A phenylalanine on one of the target's strands marks this site, with acidic residues nearby and a methionine and valine on an adjacent loop. The target is a DUF7683 domain-containing protein from Bacteroidota, possibly just one domain of it, and the binder is a 124-residue nanobody. Every structure and outcome here came from a prediction model, without experimental confirmation.

Target sequence: METEVQRLISWFDKETDSLISEYNIEVLISLDELKTIFDPYPDDPLMYMVYDISPEIGVSLNKYFPFSFDFEKYSYQLDCFTAGT

Starting nanobody: QVQLVESGGSLVQPGGSLRLSCAASGRTIYNYGMGWFRQAPGKEREFVAAISQGRGRTNYADSAKGRFTLSRDNTKNTVYLQMNSLKPDDTAVYYCAAFRPGSRYLTEENVEYWGQGTQVTVSS

Predicted starting complex, target first:
Amino acid sequence: METEVQRLISWFDKETDSLISEYNIEVLISLDELKTIFDPYPDDPLMYMVYDISPEIGVSLNKYFPFSFDFEKYSYQLDCFTAGT
Amino acid sequence: QVQLVESGGSLVQPGGSLRLSCAASGRTIYNYGMGWFRQAPGKEREFVAAISQGRGRTNYADSAKGRFTLSRDNTKNTVYLQMNSLKPDDTAVYYCAAFRPGSRYLTEENVEYWGQGTQVTVSS
């Protein structure tokens, strides 16, 4: 049922607003684990919407997988894209 | 449910400038790719500009590059299209669009909500 989405960290240059890169986290953390970290909107139970990654959220994500955040240079968000996009 | 209301369409002389606004209600536009399409009489509706969901990355049609600037104000839940150096060929009804969440490509077939349109006329 959930095999048709990809969940990613996307980050952007704070000065230019350009997308820098994406990191696929599909196999690194489950939806249930993401729900405990992000506390999703009531009308978004599958977390299809965009969620900003604050430094506090970054620390929580690092409990599940290593990732080098640089919040001085970049803005980070959790994205979810459907397979047929 | 999202409702989109465009404003700012007017009659303007060639070389002039106009700023279109698209006010959204129902949901924060931060979670949507947002864009502008236009339709001239007798022509198919065409892409003008869009910004992707979240922080967002802007993309422009070739006809808009260098002349039009899309921006978003999340505190007003509004997107804008600043149009400079307007030409008669820019005459059209301009439509605001909100794309289906999770759409990587911001094309017409991925639009979930449309505004009613605002008329821009470039004429001497």

Numbering is sequential along each chain, not an antibody scheme. Mutations were always in the nanobody, and each trial was made from and compared with the baseline, the best design up to that point.

## Trial 1: G54→F and Y105→L

G54 in CDR2 grazed target V50 and Q77, while Y105 in CDR3 rested against target T85. The variant was predicted to bind much worse, and no reliable pose emerged. Phenylalanine may not have fitted the space glycine occupied, but neither mutation was tested alone.

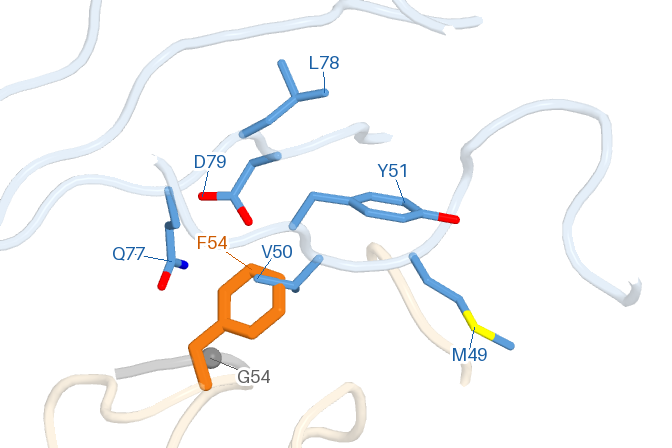
G54→F laid onto the earlier pose near target V50 and Q77, with the old side chain gray, the new one orange and target residues blue. Only one of the repeated predictions is pictured each time, with dashes for its possible hydrogen bonds; a bond that most other predictions lack is treated as absent in the text.

## Trial 2: R55→Y and R104→H

R55 in CDR2 lay against target F12 and S75, formed a salt bridge with D17 and made a backbone hydrogen bond to Q77. R104 in CDR3 paired with target E22 and leaned on F81. Predicted affinity decreased, and the complex could not be placed with confidence. Both mutations removed a positive charge beside a target acid, which may explain the loss.

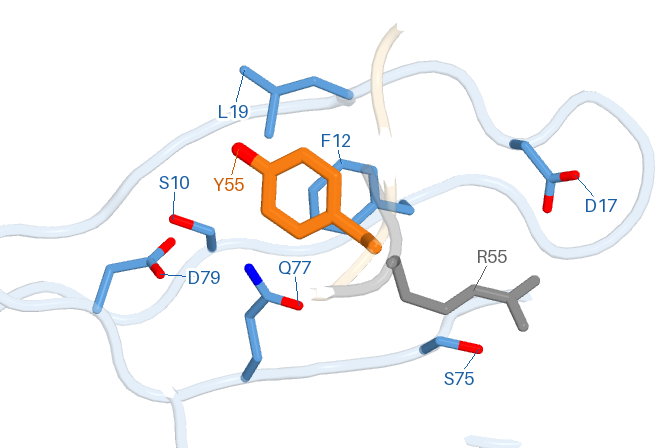
R55→Y laid onto the earlier pose near target F12, D17, S75 and Q77.

## Trial 3: R104→H

This time R104, the partner of target E22 and F81, was changed alone. The design was predicted to bind worse, again without a dependable pose. Histidine is shorter and mostly neutral, so it probably substituted poorly in the salt bridge.

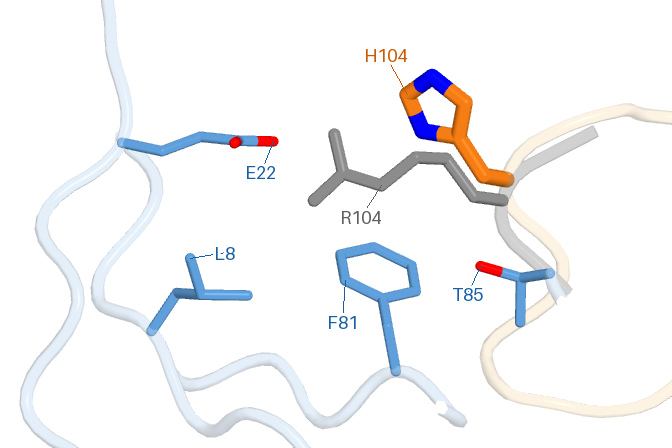
R104→H laid onto the earlier pose near target E22 and F81.

## Trial 4: G102→M and S103→L

In CDR3, G102 only skimmed target C80, F81, T82 and T85, and S103 brushed F81 and T85. Together these mutations were expected to enhance affinity, and both were carried forward.

M102 nestled against target V5, Y48, C80 and T82 and hydrogen-bonded with T82, including backbone to backbone. L103 made only light contact with F81 and T82, and in CDR1, Y30 gained contact with target V50. The flexible, nonpolar methionine plausibly filled space that glycine had left empty, though the credit belongs to the pair.

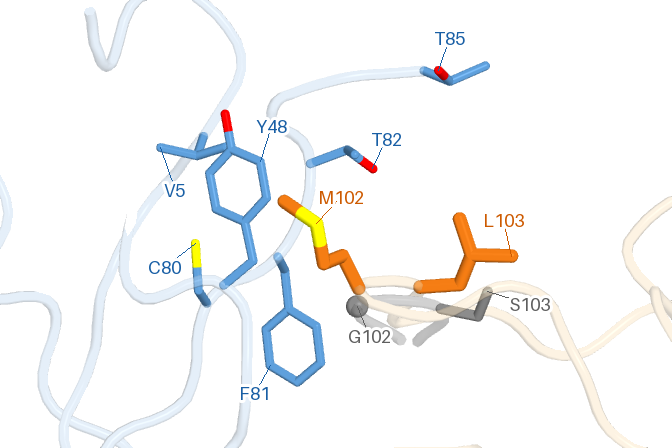
G102→M and S103→L with target V5, Y48, C80, F81, T82 and T85.

## Trial 5: G56→K

G56 in CDR2 sat at the fringe of target F12 and D17. With lysine there, predicted affinity fell sharply and no trustworthy pose was found. Despite the nearby acid, the loop may have needed glycine's small size or backbone freedom.

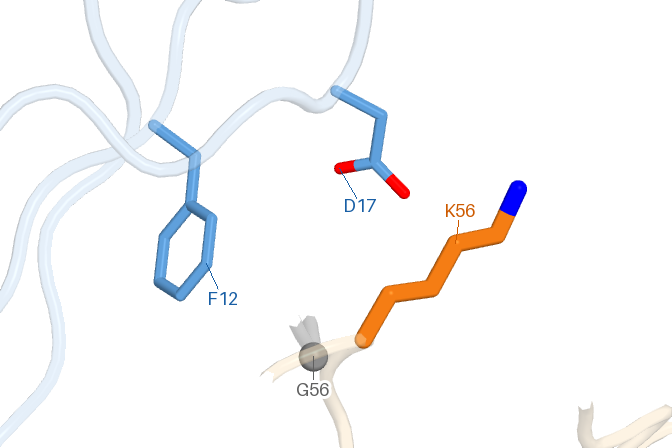
G56→K beside target F12 and D17.

## Trial 6: S52→T

The nanobody's S52, in CDR2, had no consistent contact with the target. The threonine variant was predicted to bind much better and became the baseline. T52 made no lasting contact either, so the contacts do not explain the gain. Its branched side chain might have steadied the loop.

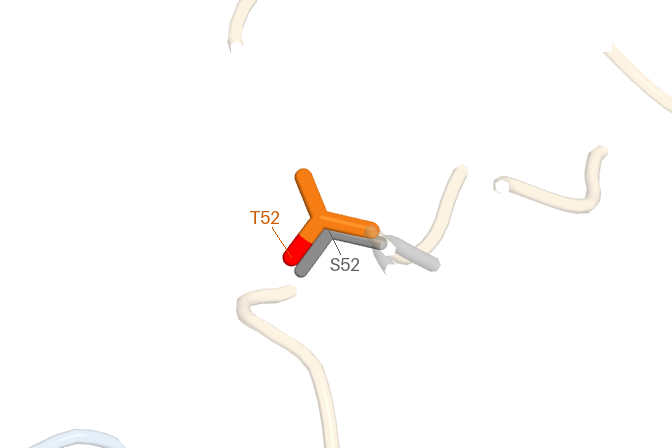
S52→T, with no target residue close enough to draw.

## Trial 7: R104→H

On the new baseline, R104 still paired with target E22 and lay against F81. Histidine was expected to reduce affinity greatly. H104 hydrogen-bonded to E22 and touched F81 and T85, but the salt bridge was gone, suggesting that a neutral hydrogen bond was a poor replacement in this background.

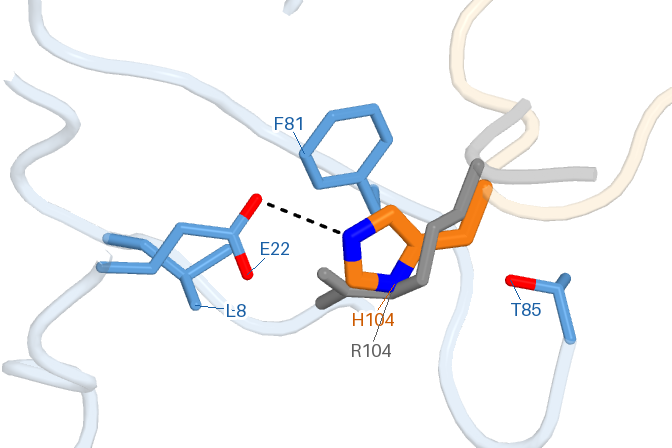
R104→H with target L8, E22, F81 and T85.

## Trial 8: R100→P

R100 in CDR3 made no regular contact with the target. Predicted affinity decreased with proline. P100 also stayed clear of the target, but the nanobody's Q53 lost a hydrogen bond it had by then formed with target D79. Proline restricts the backbone and may have shifted the neighboring loops.

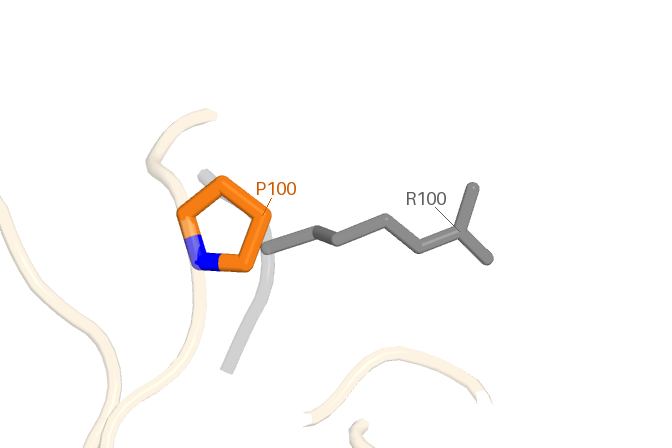
R100→P, with no target residue near enough to show.

## Trial 9: R55→K

In this baseline, R55 touched target F12 and S75 and kept its backbone hydrogen bond to Q77, without the original D17 salt bridge. Lysine left predicted affinity about the same, so arginine stayed. K55 retained the F12 and Q77 interactions, lost S75 and paired with D17. Either long, positive side chain seemed to suit this spot.

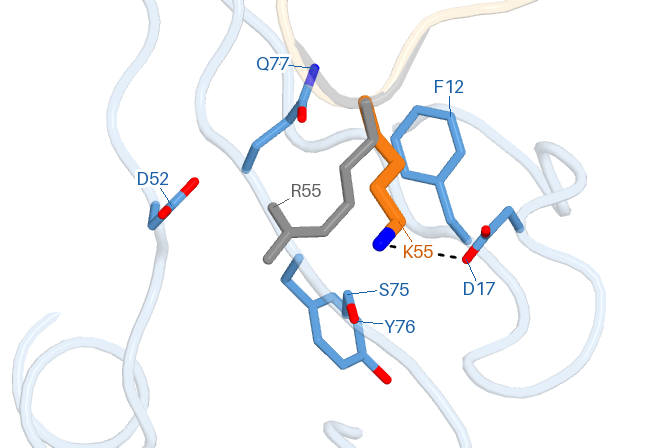
R55→K with target F12, D17, S75 and Q77.

## Trial 10: R100→P and R104→H

R100 stood clear of the target, whereas R104 engaged target E22 and F81. The double mutant was predicted to bind far worse. P100 formed no steady contact, and H104 lay against F81 and hydrogen-bonded to the backbone of target T82. The nanobody's R57 took over the E22 salt bridge, while Q53 again lost target D79. The replacement bridge apparently could not offset mutations that were each unfavorable alone.

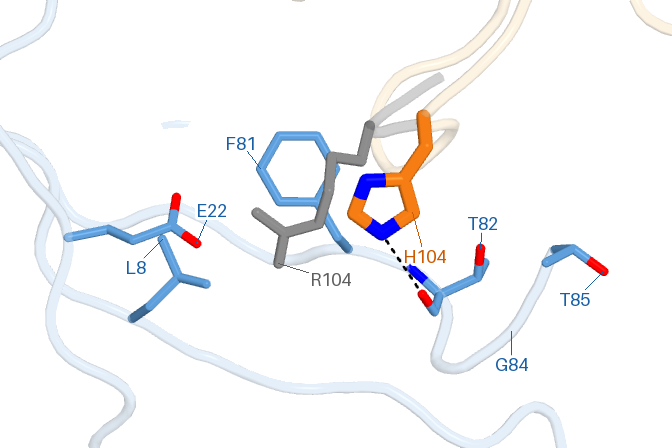
R104→H with target E22, F81, T82 and T85.

## Trial 11: Q53→R

Q53 in CDR2 rested against target V50 and F81 and hydrogen-bonded to D79. Arginine brought a large decrease in predicted affinity. R53 kept V50, formed a salt bridge with D79 and hydrogen-bonded to the backbones of target Y48 and C80, but lost F81. Those contacts look attractive and do not readily explain the result. Perhaps the larger, charged group was costly to bury.

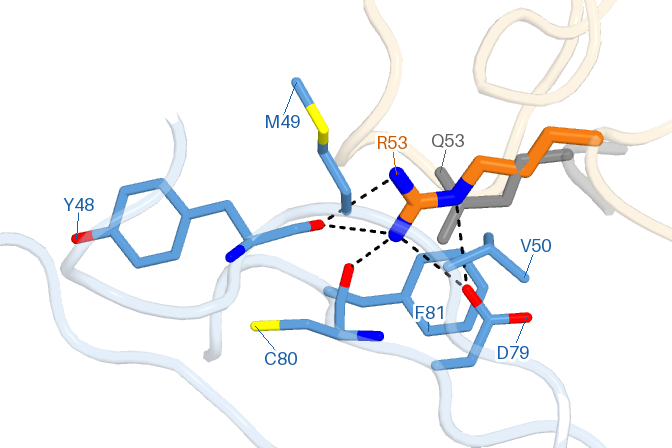
Q53→R with target Y48, V50, D79, C80 and F81.

## Trial 12: R104→H and N110→D

R104 held target E22 and F81, while N110 in CDR3 had no persistent target contact. This combination was predicted to bind about as well as the baseline and was not kept. H104 hydrogen-bonded to E22 and pressed against both E22 and F81, while D110 remained off the interface. The contacts leave it unclear why histidine was tolerated in this pairing.

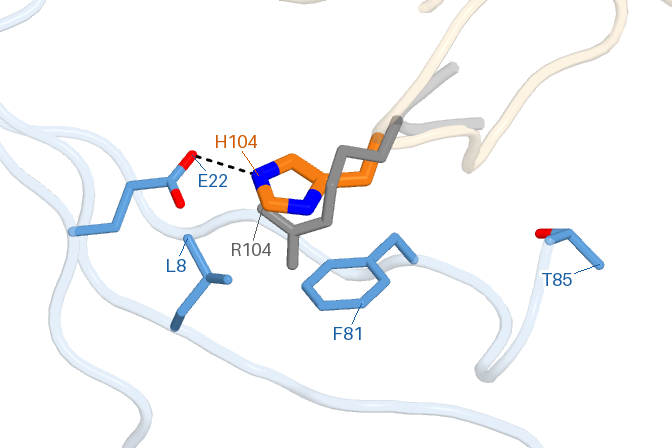
R104→H near target L8, E22, F81 and T85.

## Trial 13: Y105→R

Y105 leaned on target T85, the last residue of that chain. Predicted affinity was essentially unchanged with arginine, and tyrosine remained. R105 only grazed T85, suggesting that close contact from an aromatic ring was dispensable here.

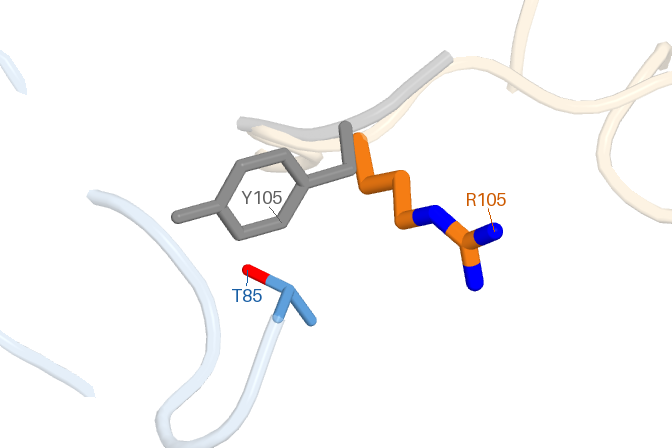
Y105→R beside target T85.

## Trial 14: N110→D

N110, which lay off the interface, was now mutated alone. No appreciable change in affinity was predicted, and the baseline stood. D110 did not engage the target either, so its apparent compensation for H104 in trial 12 was probably not an independent benefit.

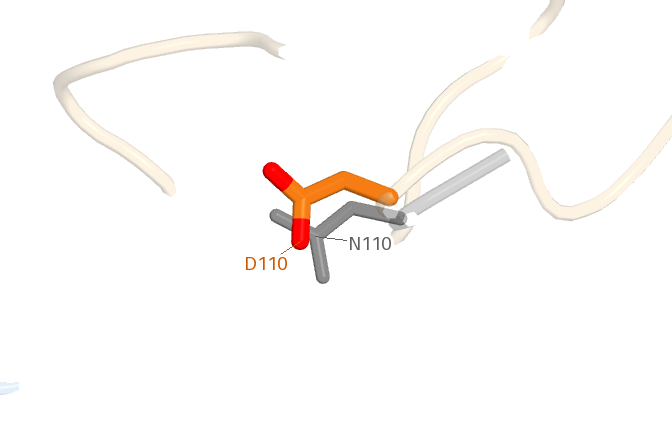
N110→D, with no target residue within drawing range.

## Trial 15: Y30→F and Y105→G

Y30 in CDR1 lay against target V50 and hydrogen-bonded to target D52, and Y105 contacted T85. The pair was expected to reduce affinity substantially. F30 kept V50 but lacked the hydroxyl for D52, and G105 lost T85. The nanobody's R27 regained a salt bridge with target D43 seen in the starting design. The missing hydrogen bond, a floppier CDR3 or both could have caused the decline.

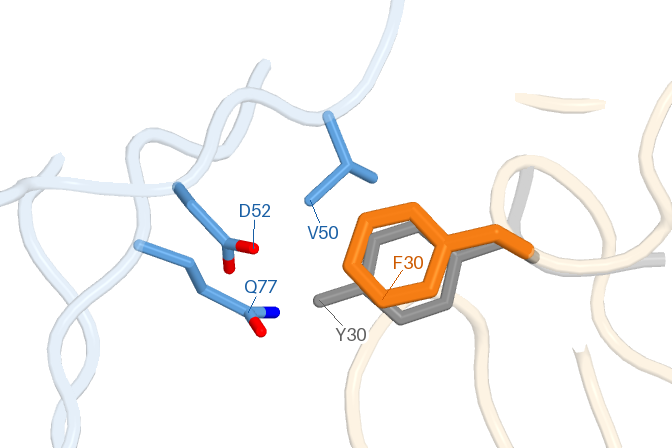
Y30→F with target V50, D52 and Q77.

## Trial 16: G56→V

G56 made only glancing contact with target F12 and D17. The valine variant was predicted to bind much worse and gave no credible pose. Since charged lysine and nonpolar valine fared alike, limited room or a backbone shape requiring glycine seemed the likeliest reason.

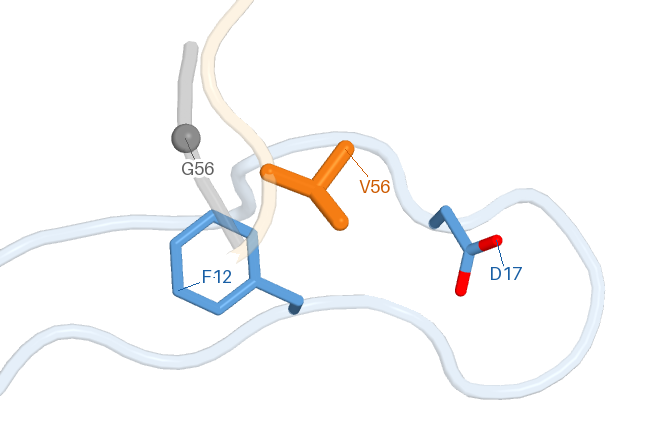
G56→V beside target F12 and D17.

## The resulting design and what the target wants

The best design carried S52→T, G102→M and S103→L. It was predicted to bind far better than the start, with moderate confidence in the modelled interface.

Final nanobody: QVQLVESGGSLVQPGGSLRLSCAASGRTIYNYGMGWFRQAPGKEREFVAAITQGRGRTNYADSAKGRFTLSRDNTKNTVYLQMNSLKPDDTAVYYCAAFRPMLRYLTEENVEYWGQGTQVTVSS

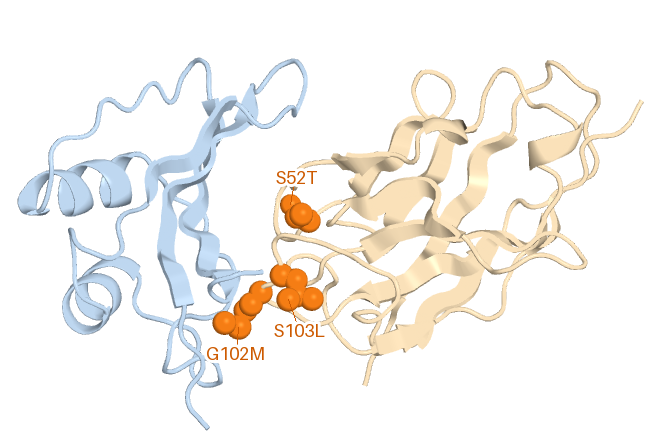
The final complex, with the target pale blue, the nanobody pale orange and side chains that differ from the start as orange spheres.

In CDR3, the predictions favored methionine at 102, against target Y48, C80 and T82, together with leucine at 103, which ended up against T85. They generally preferred arginine at 104 for target E22 and F81, with histidine tolerated only alongside D110. Position 105 accepted tyrosine or arginine.

In CDR2, they favored threonine at 52 despite its lack of steady contact, and neutral, polar glutamine at 53 among target V50, D79 and F81. Position 55 suited a long, positive side chain beside target F12 and Q77, while R57 rested on target L19. In CDR1, Y30 and N31 covered target M49, V50 and D52, and the tyrosine hydroxyl looked worth keeping, although it was never tested alone.

The predictions argued against replacing the binder's G56, putting proline at 100 or putting arginine at 53, even to gain a salt bridge. Bulk at 54 and glycine at 105 were also suspect, but only on the evidence of paired mutations.